# Minibinder variants against a helical face of a Marinobacterium repressor

The binder covered a mostly helical surface of the glycine cleavage system transcriptional repressor from Marinobacterium. A leucine and a tryptophan offered nonpolar surface there, with a histidine, two glutamates and an arginine nearby. The binder, a 79-residue miniprotein, met this patch with two helices. All structures and changes in binding described here came from computation, and none from measurement.

Target sequence: MNTTWLITLAGPDCPDLLQQFSETIALSEGLLLDRQLAVMDGRISGLMKMQLPDTHADWAWKRLESFSAQGLHIVTRQTLETLSPGGQQLSLAVRGNFRLGLDHEIRQILESHGARIEQYNQHFVAAPLLGEQGFHARIHARLTRKLSPLRLTSALHRLARGLELDLNTEDLQQA

Starting binder sequence: DRIVMTMPDLLDLILEVLEEARAALAGQGGRARRLMRRYRRKLVRAARRIARRQARLGGAAGALSRQEVLDEFREAIRQ

A model of the two together, with the target as the first chain:
């Protein structure tokens, strides 16, 4: 029987420390399923998903928690039930002029089409001389039901004039 | 002090040996990282052997001292 954890991690950007954290997971016969970490201004923070035998869970937790003495803290831990099965994945790149609320509207449209967002990253870019703020966003989602790329892009295009979309659907069809 | 060790008990002792090895390999960069991965695999294998042996023998016959296990682990990674 296996235990699956999703943890929030925060601490200094210290690769040796993070490597030791990962080695502790490996020693507990754990598997690191996913890692989404951001580095900013000398700090590292984000999420880790891991799976390990129930018999090693208490040991692993005690050891992983001990990294707080070196500044690497587990902020939250959530025990997950079952891993999501395969299914179609969606990659979407969005470029255009930013307006407040646009990110929320993009999320709503994706969710209404059965896309569960797994990553949402954006950054702002220099706008042309008209004082507008440009942005680039990269979104990865997993489809919980079949969707039409054409319907999705049509809905997204209605959000803003001149929005550039690069939609790619990739699934486990070649599994 | 002899006990029948659980796998968590053995993992604690593996970690102790790995920390000793890391200190001894300080300054060796990539070589140290490769050796540490190899040591971890060897130590996990040794711990499984100990656990199986304890299960076969049962009771007091399977009990080991902390020092006996550490010595076995240190031997497992010695060249």
């Amino acid at each position: 029987m296996n235990t699956t954890w999703l943890i929030t991690l925060a601490g200094p950007d210290c690769p040796d420390l993070l490597q030791q954290f990962s080695e502790t997971i490996a020693l507990s016969e754990g598997l690191l399923l996913d890692r989404q970490l951001a580095v900013m201004d000398g700090r590292i923070s984000g999420l880790m998903k891991m799976q390990l035998p129930d018999t090693h869970a208490d040991w692993a937790w005690k050891r992983l928690e001990s990294f707080s003495a070196q500044g690497l803290h587990i902020v939250t831990r959530q025990t997950l039930e079952t891993l999501s099965p395969g299914g179609q994945q969606l990659s979407l790149a969005v470029r255009g002029n930013f307006r407040l609320g646009l990110d929320h509207e993009i999320r709503q449209i994706l969710e209404s089409h059965g896309a569960r967002i797994e990553q949402y990253n954006q950054h702002f870019v220099a706008a042309p001389l008209l004082g507008e703020q440009g942005f680039h966003a990269r979104i990865h989602a997993r489809l919980t039901r079949k969707l039409s790329p054409l319907r999705l892009t049509s809905a997204l295009h209605r959000l803003a004039r001149g929005l550039e979309l690069d939609l790619n659907t990739e699934d486990l069809q070649q599994a | 002090d002899r006990i029948v060790m659980t796998m968590p008990d053995l993992l604690d002792l593996i970690l102790e040996v790995l920390e000793e090895a890391r200190a001894a390999l300080a300054g060796q960069g990539g070589r140290a990282r490769r050796l540490m991965r190899r040591y971890r695999r060897k130590l996990v294998r040794a711990a499984r052997r100990i656990a199986r042996r304890q299960a076969r023998l049962g009771g007091a016959a399977g009990a080991l001292s902390r020092q006996e296990v550490l010595d076995e682990f240190r031997e497992a990674i010695r060249q």

Each candidate added mutations to the running best, which was initially the starting binder.

## The first helix and the target's tryptophan

The first candidate, with D12Y and R48N, was predicted to bind more weakly than the start. D12, on the binder's first helix, had hydrogen-bonded to target W59, and R48, on its second, had formed a salt bridge with target E29. Asparagine lacks the charge for that bridge, and tyrosine is much bulkier than aspartate. Either could have mattered, but no reliable model of the complex emerged.

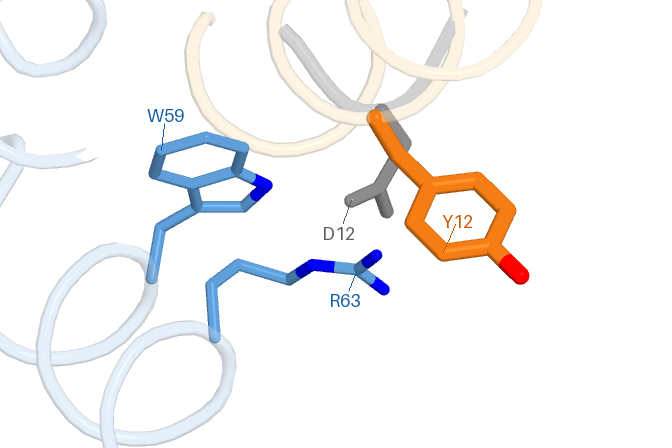
D12Y laid onto the earlier pose near target W59 and R63, with the old side chain gray, the new one orange and target residues blue. The close-ups each come from a single predicted structure, whose polar contacts are dashed; the text goes by what most predictions agree on, which may be fewer bonds.

M7V with D12A came out behind the start in the prediction. Binder M7 had rested against target H56, which the shorter valine might not reach, and alanine could not accept the hydrogen bond from target W59. The candidate could not be placed with confidence, so both explanations remained inferences.

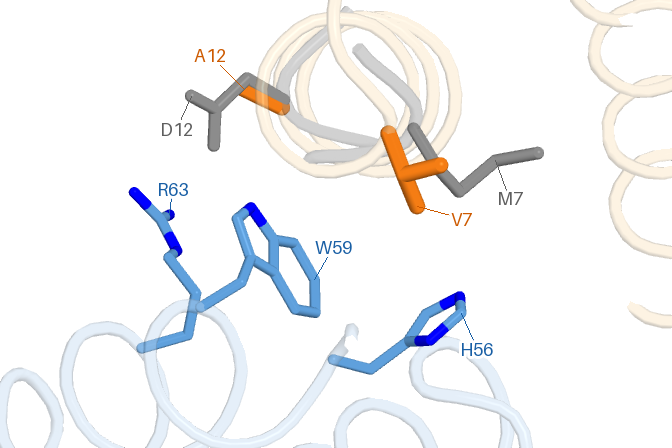
M7V and D12A laid onto the earlier pose, beside target H56, W59 and R63.

D9E and L15A together left predicted binding about the same, and the start was kept. Binder position 9 made no lasting contact with either side chain. L15 had lain against target L27 and R63, whereas alanine only grazed those residues and W59. Binder D12 gained a salt bridge with target R63, which may have offset the lost packing.

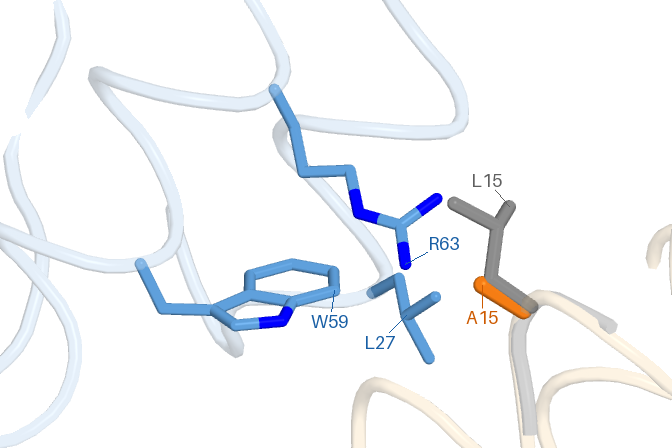
L15A with target L27, W59 and R63.

## The second helix and the target's acidic edge

For M5F, A26R and R40V, the predicted effect was large and positive. Binder positions 5 and 26 sat in loops, without steady target contact before or after. On the second helix, R40 had touched target A26 and L27, and valine kept both while adding E23. A compact nonpolar side chain plausibly suited that alanine and leucine better than a long charged one, though no candidate isolated it.

Elsewhere, binder R33 gained a salt bridge with target D16 and a backbone hydrogen bond with target Q19. Binder L15 picked up target W59, while it and L11 lost target L27. This candidate became the running best, with all three mutations carried forward.

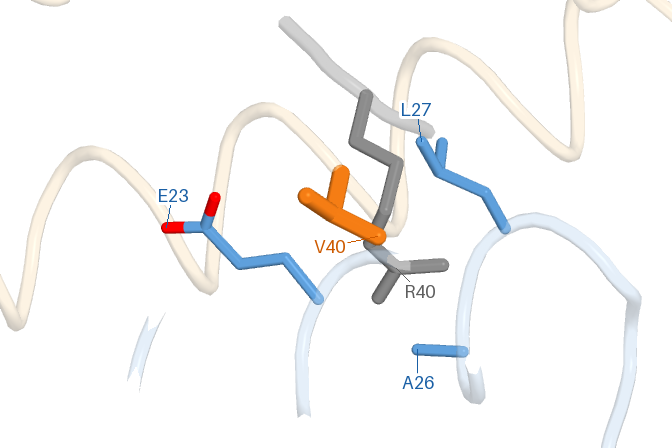
R40V with target E23, A26 and L27.

A candidate carrying D12P and V44A fell far behind the new running best in the prediction, and its placement was uncertain. Proline removed the side chain that had hydrogen-bonded to target W59, and it tends to disrupt helices. Binder V44 had nestled against target L27 and E29, where alanine would fill less space. The two possible costs could not be separated.

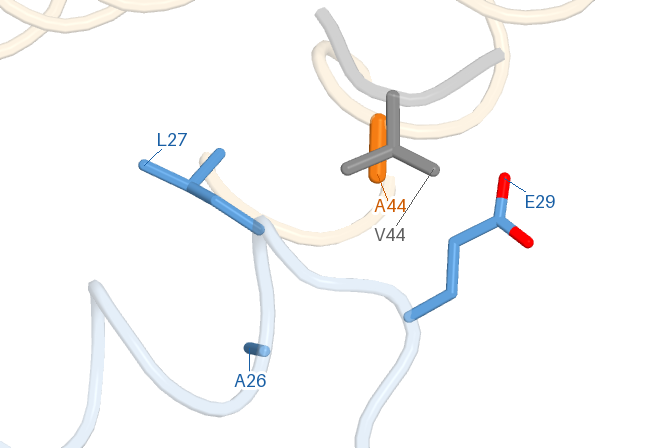
V44A with target A26, L27 and E29.

With R33K, V40S and R48A, the binder was predicted to bind far more weakly. All three second-helix positions had engaged the target: R33 at D16 and Q19, V40 at E23, A26 and L27, and R48 at E29. Lysine kept the charge but offered fewer hydrogen bonds, serine brought a hydroxyl to a largely nonpolar spot, and alanine ruled out a salt bridge. No dependable structure showed which mattered.

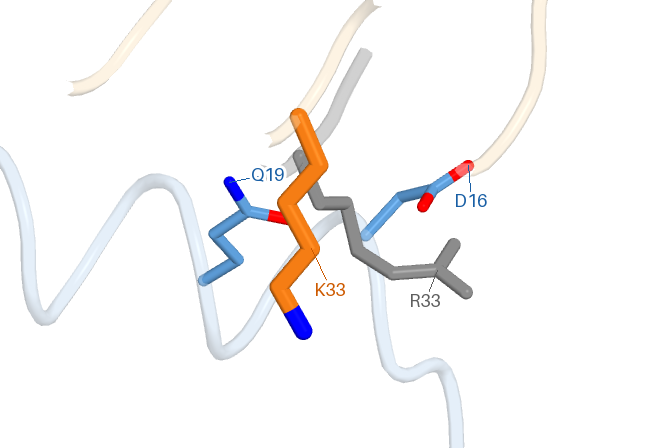
R33K with target D16 and Q19.

## The middle of the first helix

D12E combined with I14A came out ahead in the prediction. Glutamate, one methylene longer than aspartate, kept the hydrogen bond to target W59 and also formed a salt bridge with target R63. Alanine still touched target L27, and binder L15 regained its contact there, perhaps because a smaller neighbor let the helix settle. Both mutations entered the running best.

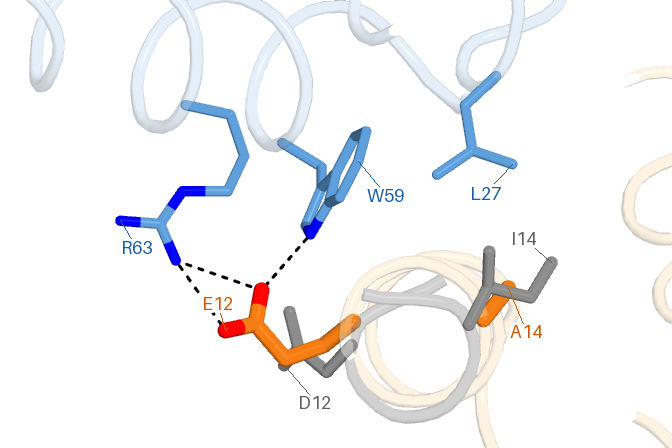
D12E and I14A with target L27, W59 and R63.

The predicted effect of E12D with A14V was negative. Aspartate held on to target W59 but lost the bridge to R63. Valine, although larger than alanine, only brushed target L27, and binder L15 lost both target L27 and W59. A branched side chain at position 14 may have hindered close packing, though this pairing could not separate that from the lost bridge.

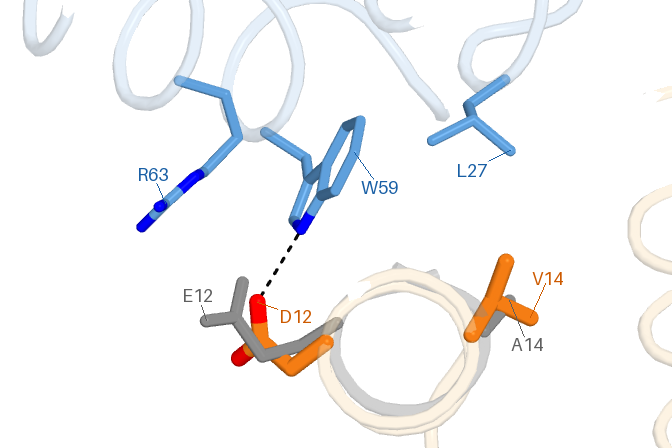
E12D and A14V with target L27, W59 and R63.

M7L, L11M and R22M put the next candidate far behind in the prediction. Leucine at position 7 no longer held target H56, while methionine at 11 kept target H56 and W59 and added S28. Binder R22 had touched target Q20 and paired with the charge of E23, whereas methionine merely leaned on E23. Binder R33 and V40 also lost packing against target Q19 and E23, respectively. Losses at both ends of the helix probably outweighed the added contact.

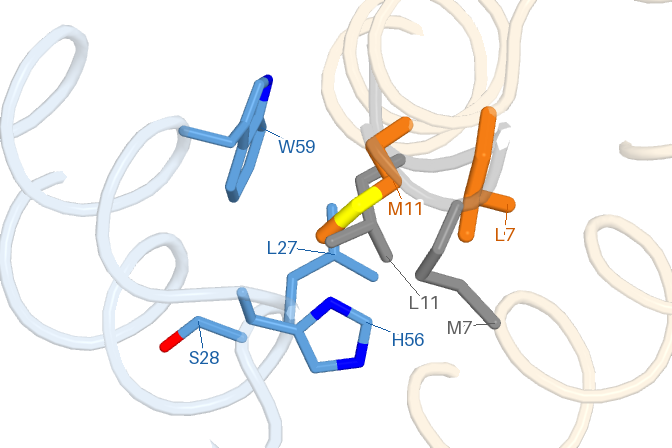
L11M and M7L with target L27, S28, H56 and W59.

E12D, L15E and R37S came out about level with the running best in the prediction and were not kept. Position 12 lost its salt bridge with target R63, but the new E15 formed one while still lying against target L27, W59 and R63. That arginine could apparently take its partner from either position. Binder A14 lost target L27, and binder position 37 had no steady contact in either form.

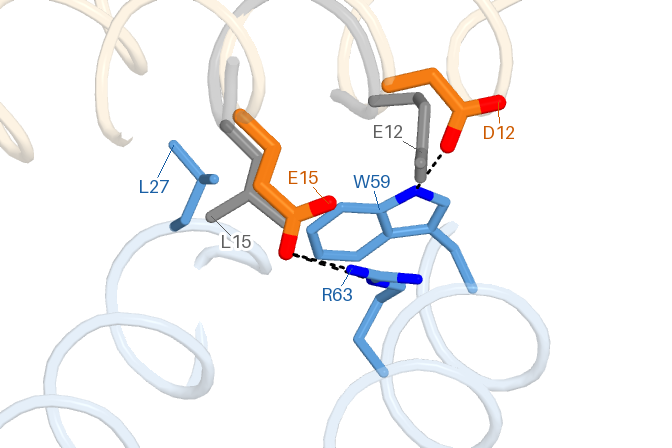
L15E and E12D with target L27, W59 and R63.

Predicted binding was essentially unchanged by E12Q and R48K, so the running best stood. Glutamine hydrogen-bonded to target W59 and R63, and lysine preserved the salt bridge with target E29 while packing against it. Binder A14 again lost target L27. Both mutations kept their polar partners, suggesting that position 12 did not strictly need a charge.

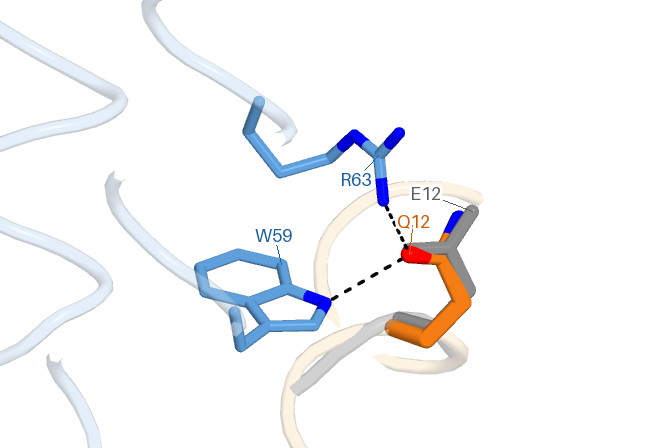
E12Q with target W59 and R63.

## Both helices around the target's leucine and tryptophan

The candidate with P8S and A47I was predicted to bind more tightly. Serine sat against target W59 as proline had, and isoleucine lightly touched target L27, where alanine had made no steady contact. Binder L11 and L43 also gained contact with that leucine. Replacing proline may have relaxed the first helix, or isoleucine may have improved packing from the second. Both were carried into the running best.

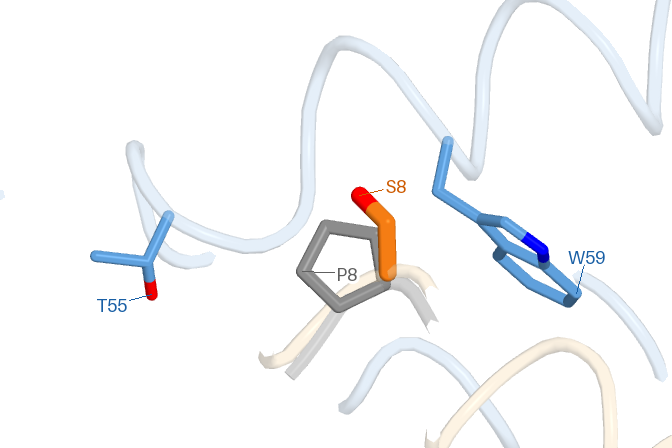
P8S with target T55 and W59.

E12Y, R33S and V40Y had a strongly negative predicted effect and yielded no trustworthy bound arrangement. Tyrosine could not replace the salt bridge from E12 to target R63, and serine was probably too short to reach target Q19 as R33 had. At position 40, an aromatic ring may have crowded target E23, A26 and L27, where valine had fitted.

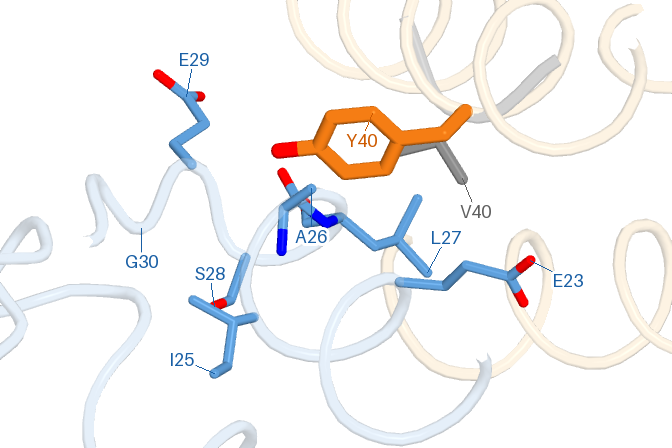
V40Y laid onto the earlier pose, with target E23, I25, A26, L27, S28, E29 and G30.

Pairing L11V with R22S gave much weaker predicted binding. Valine retained target L27 and W59 but lost H56, and serine gave up both target Q20 and the salt bridge with E23. The first helix's other contacts shifted too: M7 moved from target H56 to W59, S8 left W59, and E12 lost its hydrogen bond there. New packing of binder E12 on target R63 and binder L15 on target E23 apparently did not compensate.

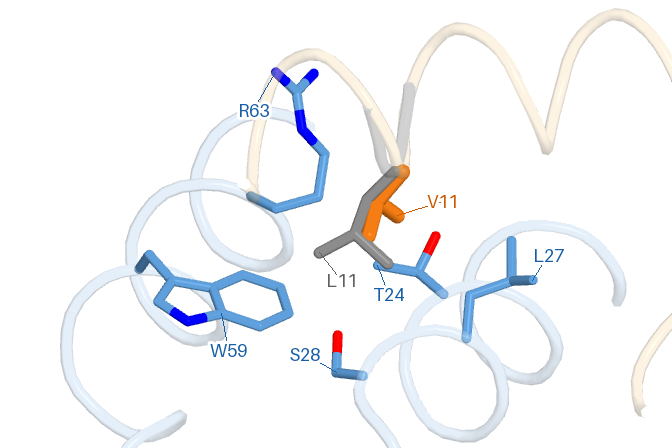
L11V with the old binder laid onto the new pose, beside target T24, L27, S28, W59 and R63.

S8T and A14K came out far behind in the prediction. Threonine only skimmed target W59. Lysine touched target L27 and hydrogen-bonded to its backbone, while binder E12 and L18 gained packing on target W59 and L27, respectively. However, binder L11 lost target L27, and binder R33 lost its hydrogen bond with target Q19. The larger side chains may have made local contacts at the expense of the overall fit.

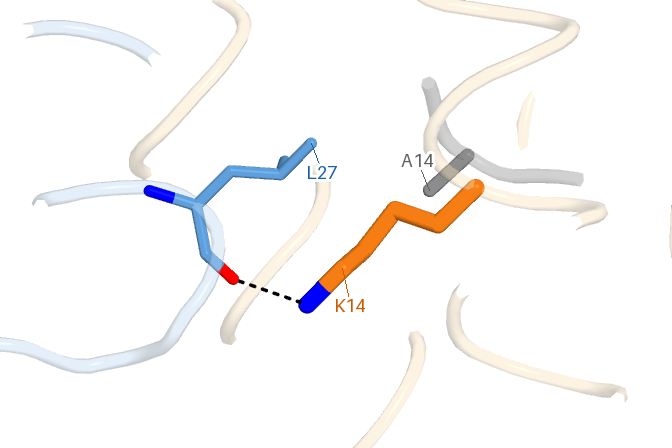
A14K with target L27.

E12D with E19Q made no appreciable difference to predicted binding, and neither was adopted. Binder position 19 had no steady target contact before or after. Aspartate kept the hydrogen bond to target W59 but lost the bridge to R63, and binder R33 lost its hydrogen bond with target Q19. Both lost interactions therefore seemed dispensable here, hinting that the earlier paired changes at positions 12 and 14 owed something to size at 14.

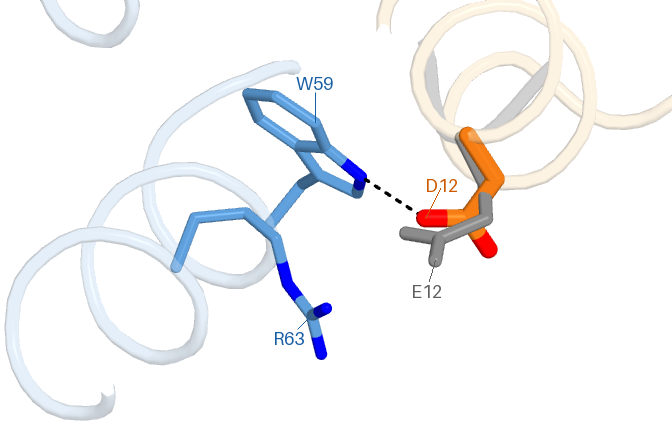
E12D with target W59 and R63.

## The interface as a whole

The best design overall was the candidate that added P8S and A47I to M5F, A26R, R40V, D12E and I14A. It was predicted to bind far more tightly than the start, and its interface was modelled with confidence.

Final binder sequence: DRIVFTMSDLLELALEVLEEARAALRGQGGRARRLMRRYVRKLVRAIRRIARRQARLGGAAGALSRQEVLDEFREAIRQ

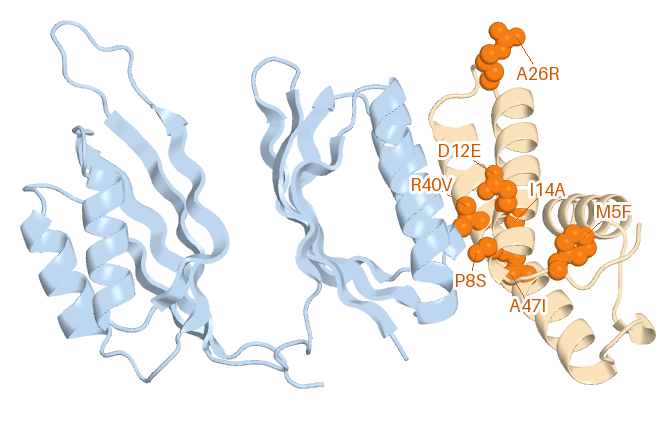
The whole final complex, with the target pale blue, the binder pale orange and side chains that differ from the start as orange spheres.

The predictions favored a nonpolar surround for target L27, supplied by binder L11, A14, L15, V40, L43 and V44, with a small side chain at 14 and a compact hydrophobic one at 40. Binder M7, S8, L11 and L15 covered the target's H56 and W59. At the edges, the favored designs paired binder R22 with target E23, binder R33 with target Q19, and arginine or lysine at 48 with target E29. Position 12 suited a hydrogen-bond acceptor for target W59, whether glutamate, aspartate or glutamine, while position 15 was fairly tolerant.

Because mutations came in groups, the warnings for individual positions remained inferences. The predictions disfavored candidates with proline, tyrosine or alanine at 12, side chains larger than alanine at 14, or arginine, serine or tyrosine at 40. They also went against those that replaced M7, L11, R22, R33 or V44, or removed the positive charge at 48.